The target is a bacterial thioesterase superfamily protein, or possibly one domain of it: MGAQGFLKGAALHRVELDVRVADLNYGNHLGNDSVLAYFHQGRVALLEGLGWSELDVGGAGLIMRSSEVDYRAQALLFDKLQLDIGVAMSARARCRFEYRLARPRDRVLIATGITSMAFFDYGRQRAARPPAQFVNRIDQLNRV

The starting binder is a nanobody, numbered sequentially along the chain: EVQLVESGGGLVQAGGSLRLSCVASGITVDGRSMAWYRQPPGNERDWVATILRYPPAYADSVKGRFTVSRDNAKNTLYLQMNSLEPEDTATYYCWDLNTRIWGQGTLVTVSS

This is the structural model for those sequences.
């Protein structure tokens, strides 16, 4: 598994984003926390587009175990960015989302990231096995 | 302003086929993640199918019977529905993942 393996040739989903005033840090650049918020927005949008939510992906929800972000370049107010998102099953019955945030105007890579997610039963507040529906659909999407 | 207009719904007998259209304006459907949902009478909206940048995805209940596609020249998203069952009776909605805009829906009724 490689970072670009989820994004072979094209993303599963691409989100178009504008950098807003509220997204800036005090140095007038896109804040590091705002990048994580963009990743979260994209993750939820992809899940919603597949008929799910973070609370329910076919009988269990997702809970984040870790995140990693590589900050490659700064972005400024009103920059137009593209966030590419992929998802795959990973080891230990988890899944991981991969993110690539870029500015297409000048082809600059702004940030990349990975979130590792475990399956969780929010109703019973305990760990859950990956739902078969989720595993099958995600595996199918990645056989492009 | 983004608008999505569904058409092609109607009455069809079980086992029959129907093709729904969703004409978009204000966005270009090419390369765009878009979805079909349906709302059975008296129930909530259920996800049906999504066309992503390259692979489509389908709800288990329609997989193998429904096909989502697009015609970029007509800026239109399609849902081909085959082997229809009474349980497929619903108002079908087109939805754009990015703008979160819904169409007005088109009614499909599948009779026994």
């Amino acid at each position: 598994m490689g970072a670009q393996g989820f994004l072979k040739g094209a993303a599963l989903h691409r989100v178009e984003l504008d950098v807003r005033v509220a997204d800036l840090n005090y140095g007038n650049h896109l804040g590091n926390d705002s990048v994580l918020a963009y990743f979260h927005q994209g993750r939820v949008a992809l899940l919603e587009g597949l008929g799910w939510s973070e609370l329910d992906v076919g009988g269990a929800g997702l809970i984040m175990r870790s995140s990693e972000v590589d900050y490659r370049a700064q972005a400024l107010l009103f920059d137009k960015l593209q966030l590419d998102i992929g998802v795959a099953m990973s080891a230990r019955a988890r899944c991981r989302f991969e993110y690539r945030l870029a500015r297409p105007r000048d082809r600059v890579l702004i940030a990349t990231g990975i979130t590792s997610m475990a399956f969780f039963d929010y109703g019973r507040q305990r760990a859950a096995r990956p739902p078969a529906q989720f595993v099958n659909r995600i595996d199918q999407l990645n056989r492009v | 302003e983004v608008q999505l207009v569904e058409s092609g719904g109607g009455l069809v007998q079980a086992g029959g086929s129907l093709r729904l259209s969703c004409v978009a304006s204000g966005i270009t459907v090419d390369g765009r993640s878009m979805a079909w949902y349906r709302q059975p009478p008296g129930n909530e909206r259920d996800w049906v199918a999504t066309i992503l940048r390259y692979p489509p995805a389908y709800a288990d209940s329609v997989k193998g019977r429904f096909t989502v596609s697009r015609d970029n020249a007509k800026n239109t998203l399609y849902l081909q529905m085959n082997s229809l069952e009474p349980e497929d009776t619903a108002t079908y909605y087109c939805w754009d993942l990015n703008t979160r805009i819904w169409g007005q829906g088109t009614l499909v009724t599948v009779s026994s």

The site spans a loop and strand at target residues Ala10 to Glu16, a helix end at Ala45 to Gly51, and the C-terminal stretch from Gln133 to Val144. The nanobody meets it with all three CDRs and some framework. Every structure and binding outcome here is computed, and nothing has been measured. Each variant is built on, and compared with, the working design, meaning the best so far.

The first variant combines W95N and R100Y in CDR3. Trp95 rests against the target's Glu48, and Arg100 forms a salt bridge with that same residue. With both mutations present, the binder's predicted hold loosens drastically. The model cannot place the complex reliably. Losing a broad ring and a positive charge around one glutamate is a plausible cause, though the two effects can't be separated.

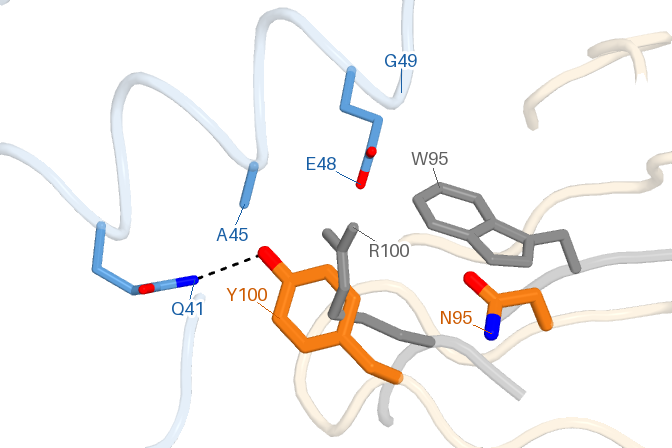
W95N and R100Y near target Ala45, Glu48 and Gly49, with old side chains gray, new ones orange and target residues blue. Each close-up shows one of several predicted models, with close polar atoms joined by dashes; the text counts only contacts that most of the models share.

Next is T50I in CDR2, where Thr50 sits against target Gly49 and hydrogen bonds to its backbone. The model says this greatly weakens the interface, and no dependable binding arrangement emerges. Isoleucine keeps threonine's branching but is larger and has no hydroxyl, so it probably crowds the spot while leaving a backbone group without its partner.

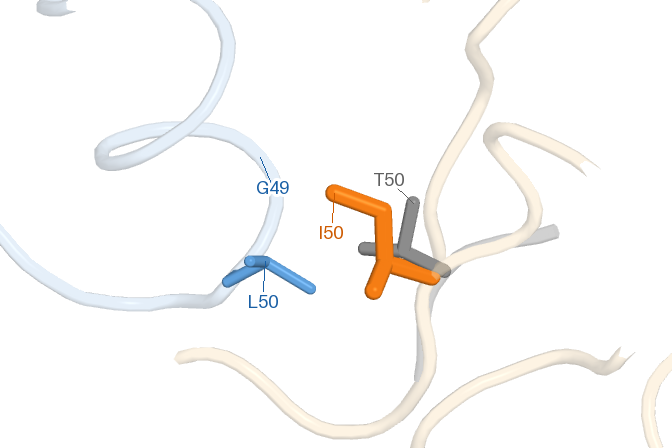
T50I, overlaid on the earlier design's pose, beside target Gly49 and Leu50.

R100K changes only the arginine paired with target Glu48. Predicted affinity, with the working design as reference, falls sharply, and the docking becomes uncertain. Lysine is also positive, so charge alone seems insufficient. The reach and hydrogen-bonding geometry of arginine's flat guanidinium group may be what counts.

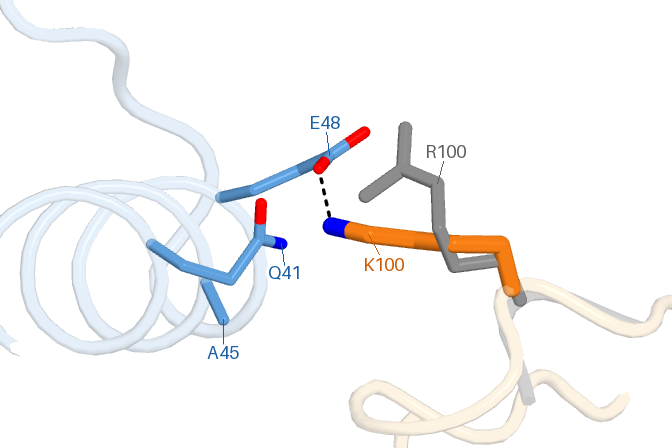
R100K with target Gln41, Ala45 and Glu48.

Y58P replaces a CDR2 tyrosine that only grazes target Arg137. When it is introduced, predicted binding is essentially unchanged, and the working design stays. Proline makes equally faint contact, suggesting the ring contributes little. Elsewhere, binder Asp60 gains a salt bridge to Arg137 and binder Asn98 reaches target Glu16, with no clear net benefit.

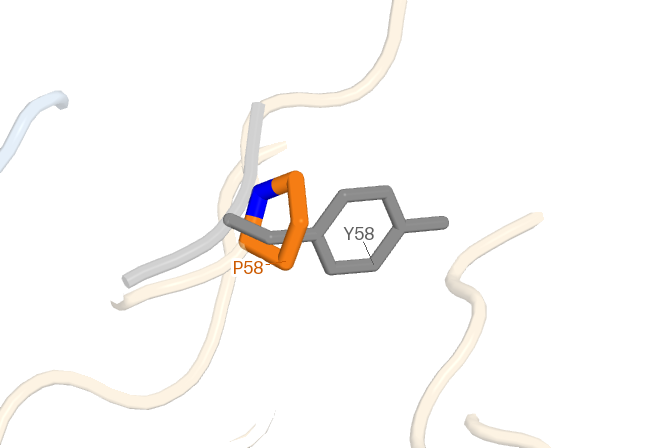
Y58P, with no target residue close enough to be drawn.

The binder is then altered by T28S and P55A. Thr28 in CDR1 has no consistent target contact, while Pro55 in CDR2 lies against target Leu12, Leu141 and Val144. The modelled grip tightens greatly, and this becomes the working design. Ser28 stays off the interface and Ala55 keeps the Leu141 contact. The backbone of binder Tyr58 now hydrogen bonds to target Arg137, which also pairs with Asp60. Removing proline's rigid ring may let CDR2 settle better, but neither mutation is tried alone, so the credit is shared.

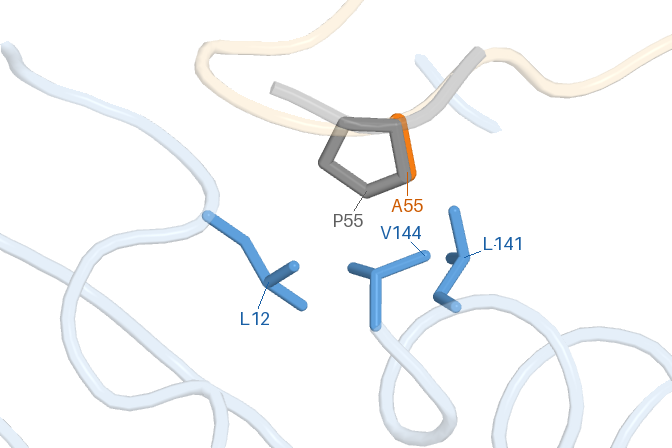
P55A next to target Leu12, Leu141 and Val144.

R53G removes a well-connected CDR2 side chain. Arg53 lies along target Leu12, His13 and Arg14, makes a backbone-to-backbone hydrogen bond with Leu12, and forms a salt bridge with Asp84, despite the like charge of Arg14 nearby. With glycine there, the hold is expected to loosen. Only a faint brush with Leu12 remains. Even the backbone bond goes, which suggests the side chain helps steady the loop against the strand.

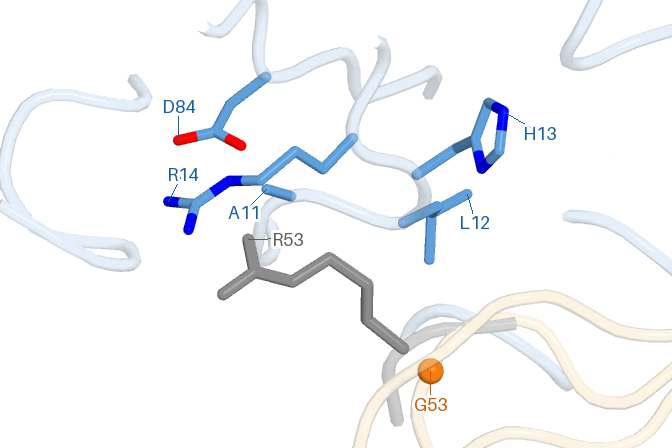
R53G with target Leu12, His13, Arg14 and Asp84.

S33P changes the CDR1 serine that touches and hydrogen bonds to target His13. The model says the interface is much weaker and finds no convincing placement. Proline has neither a hydroxyl nor a backbone NH, and it restricts the chain, so it could both remove the bond and distort the local structure.

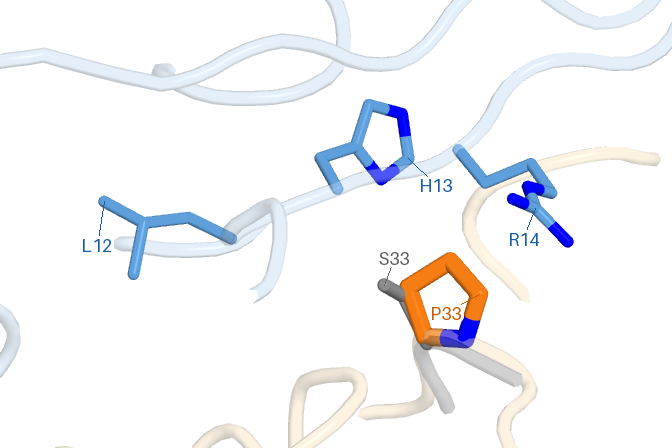
S33P beside target Leu12, His13 and Arg14.

R53Q with R100H replaces the arginine lying along target Leu12 to Arg14 and the one paired with Glu48. Computed affinity decreases relative to the working design. Gln53 keeps the Leu12 backbone bond and the His13 contact but loses the rest, including the Asp84 salt bridge. His100 hydrogen bonds to Glu48 in place of a salt bridge, and binder Tyr37 bonds to the Glu48 backbone. Either mutation could account for the drop. The complex stays well defined here, unlike with Lys100, perhaps because histidine still offers a suitably placed hydrogen bond.

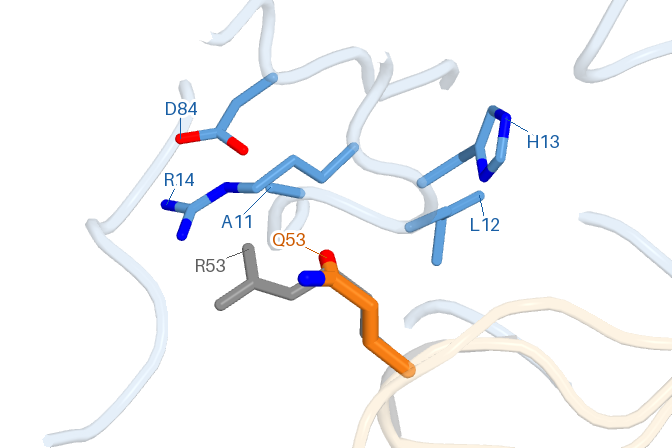
R53Q with target Leu12, His13, Arg14 and Asp84.

S33Y returns to the serine bonded to target His13. When it enters the working design, predicted binding is severely weakened, with no trustworthy pose to inspect. Tyrosine has a hydroxyl too, but carries it much farther out on a bulky ring. Together with proline, this points to a need for a small polar group right beside His13.

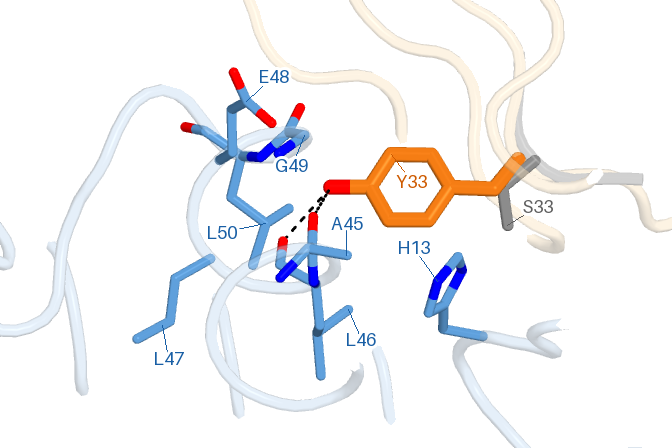
S33Y with target His13 and the stretch from Ala45 to Leu50.

Now the binder is altered by T50Y and W95F, at the threonine bonded to target Gly49 and the tryptophan against Glu48. Its predicted grip becomes far looser, and the model fails to settle on a complex. Tyrosine, like isoleucine, may be too large to sit so near the target backbone. Trp95 changes only alongside other mutations, so its own importance remains unclear.

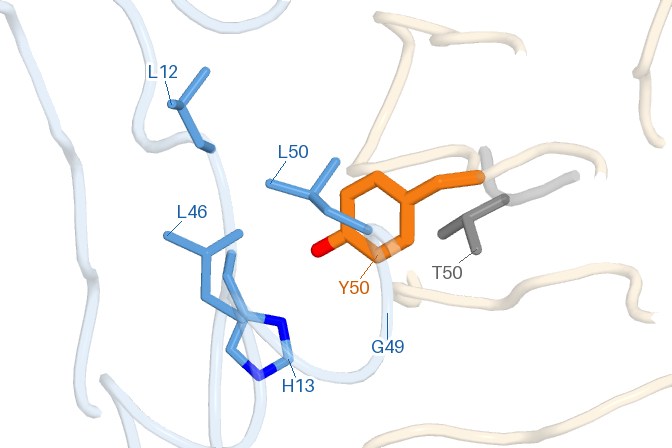
T50Y near target Leu46, Gly49 and Leu50.

Y54W enlarges the CDR2 aromatic that rests on target Ala11. With tryptophan present, the predicted hold stays about the same, so the mutation is not kept. The ring contacts Ala10 instead, and binder Arg53 loses its salt bridge to Asp84. This edge of the site seems to accept a larger ring without rewarding it.

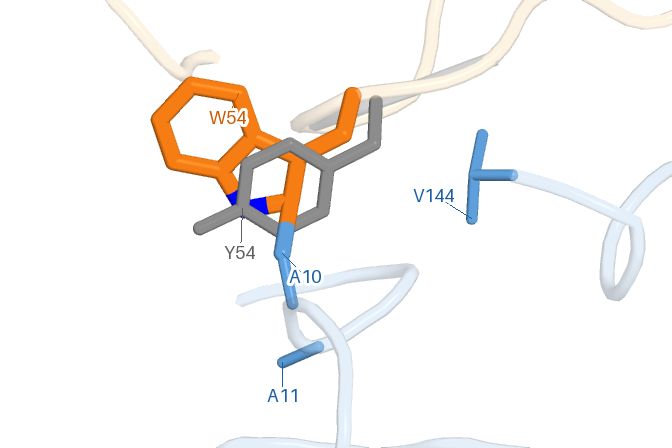
Y54W with target Ala10, Ala11 and Val144.

A55W puts a large side chain where alanine touches target Leu141. The model says it weakens the interface. Trp55 reaches target Ala11 and Leu12 as well as Leu141, but binder Arg53 loses its backbone bond to Leu12. The extra bulk probably props CDR2 away from the strand, costing more than the added contact is worth.

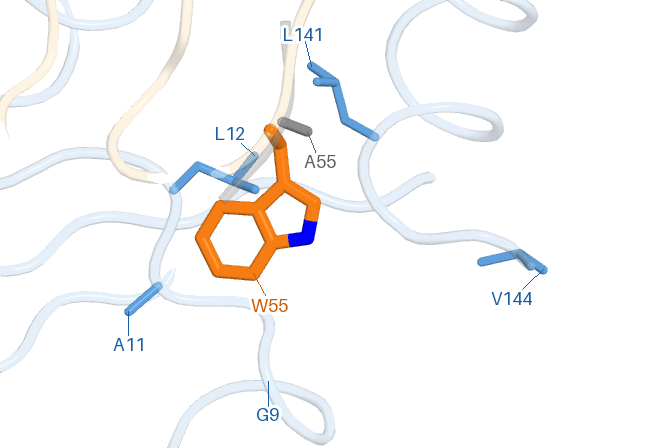
A55W among target Ala11, Leu12, Leu141 and Val144.

D30S and Y54F change a CDR1 aspartate with no lasting target contact and the tyrosine on target Ala11. Predicted affinity is roughly maintained, and the working design stands. Ser30 makes no regular contact either, while Phe54 only skims Ala10 and Ala11. Unless the two effects cancel, neither the charge at 30 nor the hydroxyl at 54 seems to matter much.

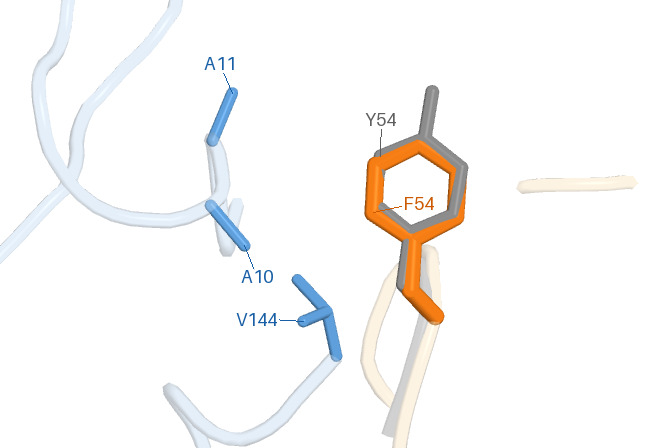
Y54F beside target Ala10, Ala11 and Val144.

L52F changes the CDR2 leucine nestled among target Leu12, Leu46 and Leu141. When it is introduced, predicted binding improves, and this becomes the working design. Phe52 keeps Leu12 and Leu46, gives up Leu141, and adds His13, Gly49 and Leu50. Binder Trp47 also picks up contact with Gly49 as binder Leu97 loses it. The broad, flat ring likely fills the largely hydrophobic space between strand and helix more completely than leucine does.

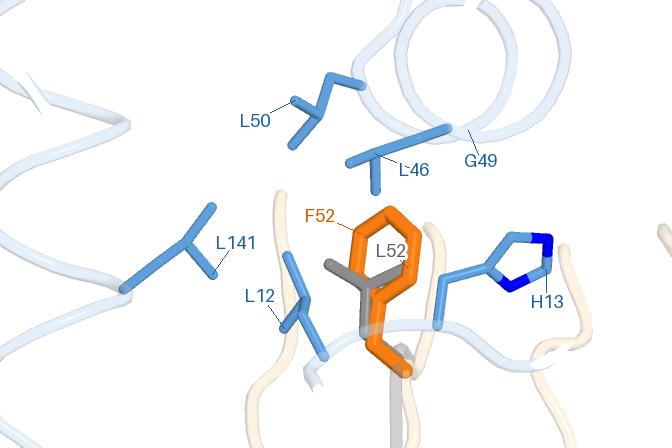
L52F among target Leu12, His13, Leu46, Gly49, Leu50 and Leu141.

The binder is next altered by R53M and Y54F. In the working design, Arg53 has its strand contacts and Asp84 salt bridge plus a hydrogen bond to the target's Ala11 backbone, and Tyr54 touches Ala10, Ala11, Leu12 and Val144. The modelled grip stays much as it was, so neither mutation is carried forward. Met53 lies along Ala11 to Arg14 and preserves the Leu12 backbone bond, while Phe54 makes only light contact. Binder Asn98 trades its packing against target Glu16 for a bond to the Arg14 backbone.

Methionine loses the salt bridge but also avoids repulsion from Arg14. Set beside glycine and glutamine, it suggests that covering the strand matters more at position 53 than charge does.

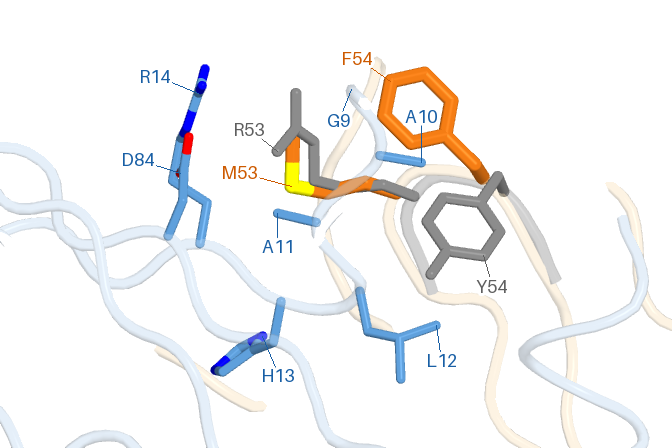
R53M and Y54F with target Gly9 to Arg14 and Asp84.

A55L replaces an alanine that now only brushes target Leu12, Leu141 and Val144. With leucine present, the hold is predicted to loosen. Leu55 presses against Leu12 and Leu141, and binder Leu97 regains target Gly49, but binder Tyr58 loses its backbone bond to Arg137. As with tryptophan, added bulk here coincides with a lost backbone hydrogen bond nearby, plausibly because the loop shifts.

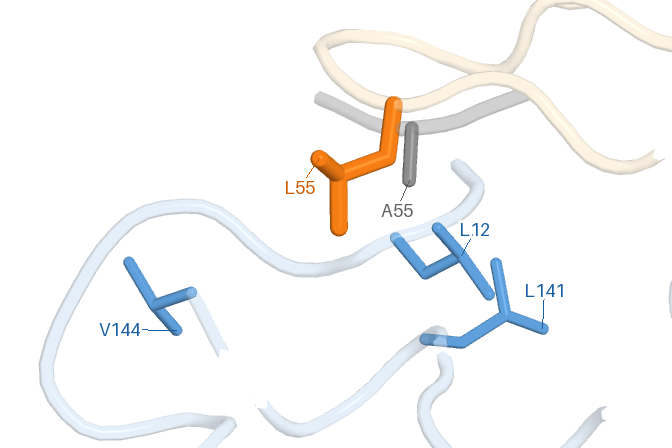
A55L next to target Leu12, Leu141 and Val144.

The best design overall carries T28S, P55A and L52F, and has a confidently modelled interface and far better predicted binding than the start: EVQLVESGGGLVQAGGSLRLSCVASGISVDGRSMAWYRQPPGNERDWVATIFRYAPAYADSVKGRFTVSRDNAKNTLYLQMNSLEPEDTATYYCWDLNTRIWGQGTLVTVSS

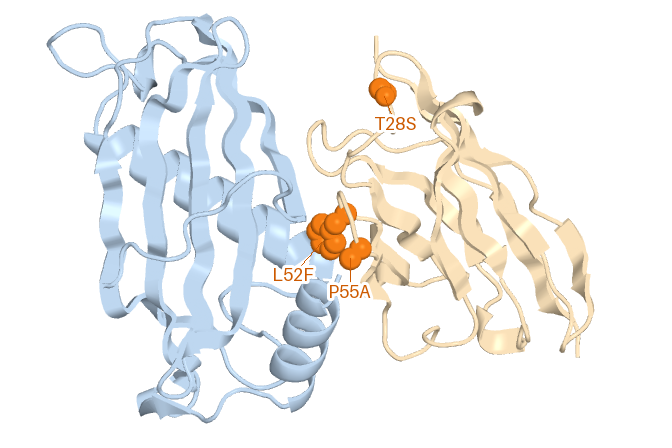
The whole final complex, with the target pale blue, the binder pale orange and the side chains that differ from the start as orange spheres.

For this target, the predictions favor a hydrophobic center flanked by precisely placed polar groups. Binder position 52 does better with phenylalanine than leucine between target Leu12, Leu46 and Leu50. Small hydroxyl side chains suit position 33, facing His13, and position 50, facing the Gly49 backbone. Arginine is preferred at 100 for Glu48, with Trp95 prudently kept beside it. Position 53 appears to need a long side chain, arginine or methionine, that follows the target strand and preserves the Leu12 backbone bond, while 55 is best kept small. Binder Trp47, Ala57, the Tyr58 backbone and Asp60 complete the modelled interface around Arg137, and position 54 tolerates any of the aromatics tried.

The predictions argue against bulk at 33, 50 and 55, proline at 33, glycine at 53, and treating lysine as a stand-in for Arg100. Extra contact looks worthwhile only when the neighboring backbone hydrogen bonds survive it.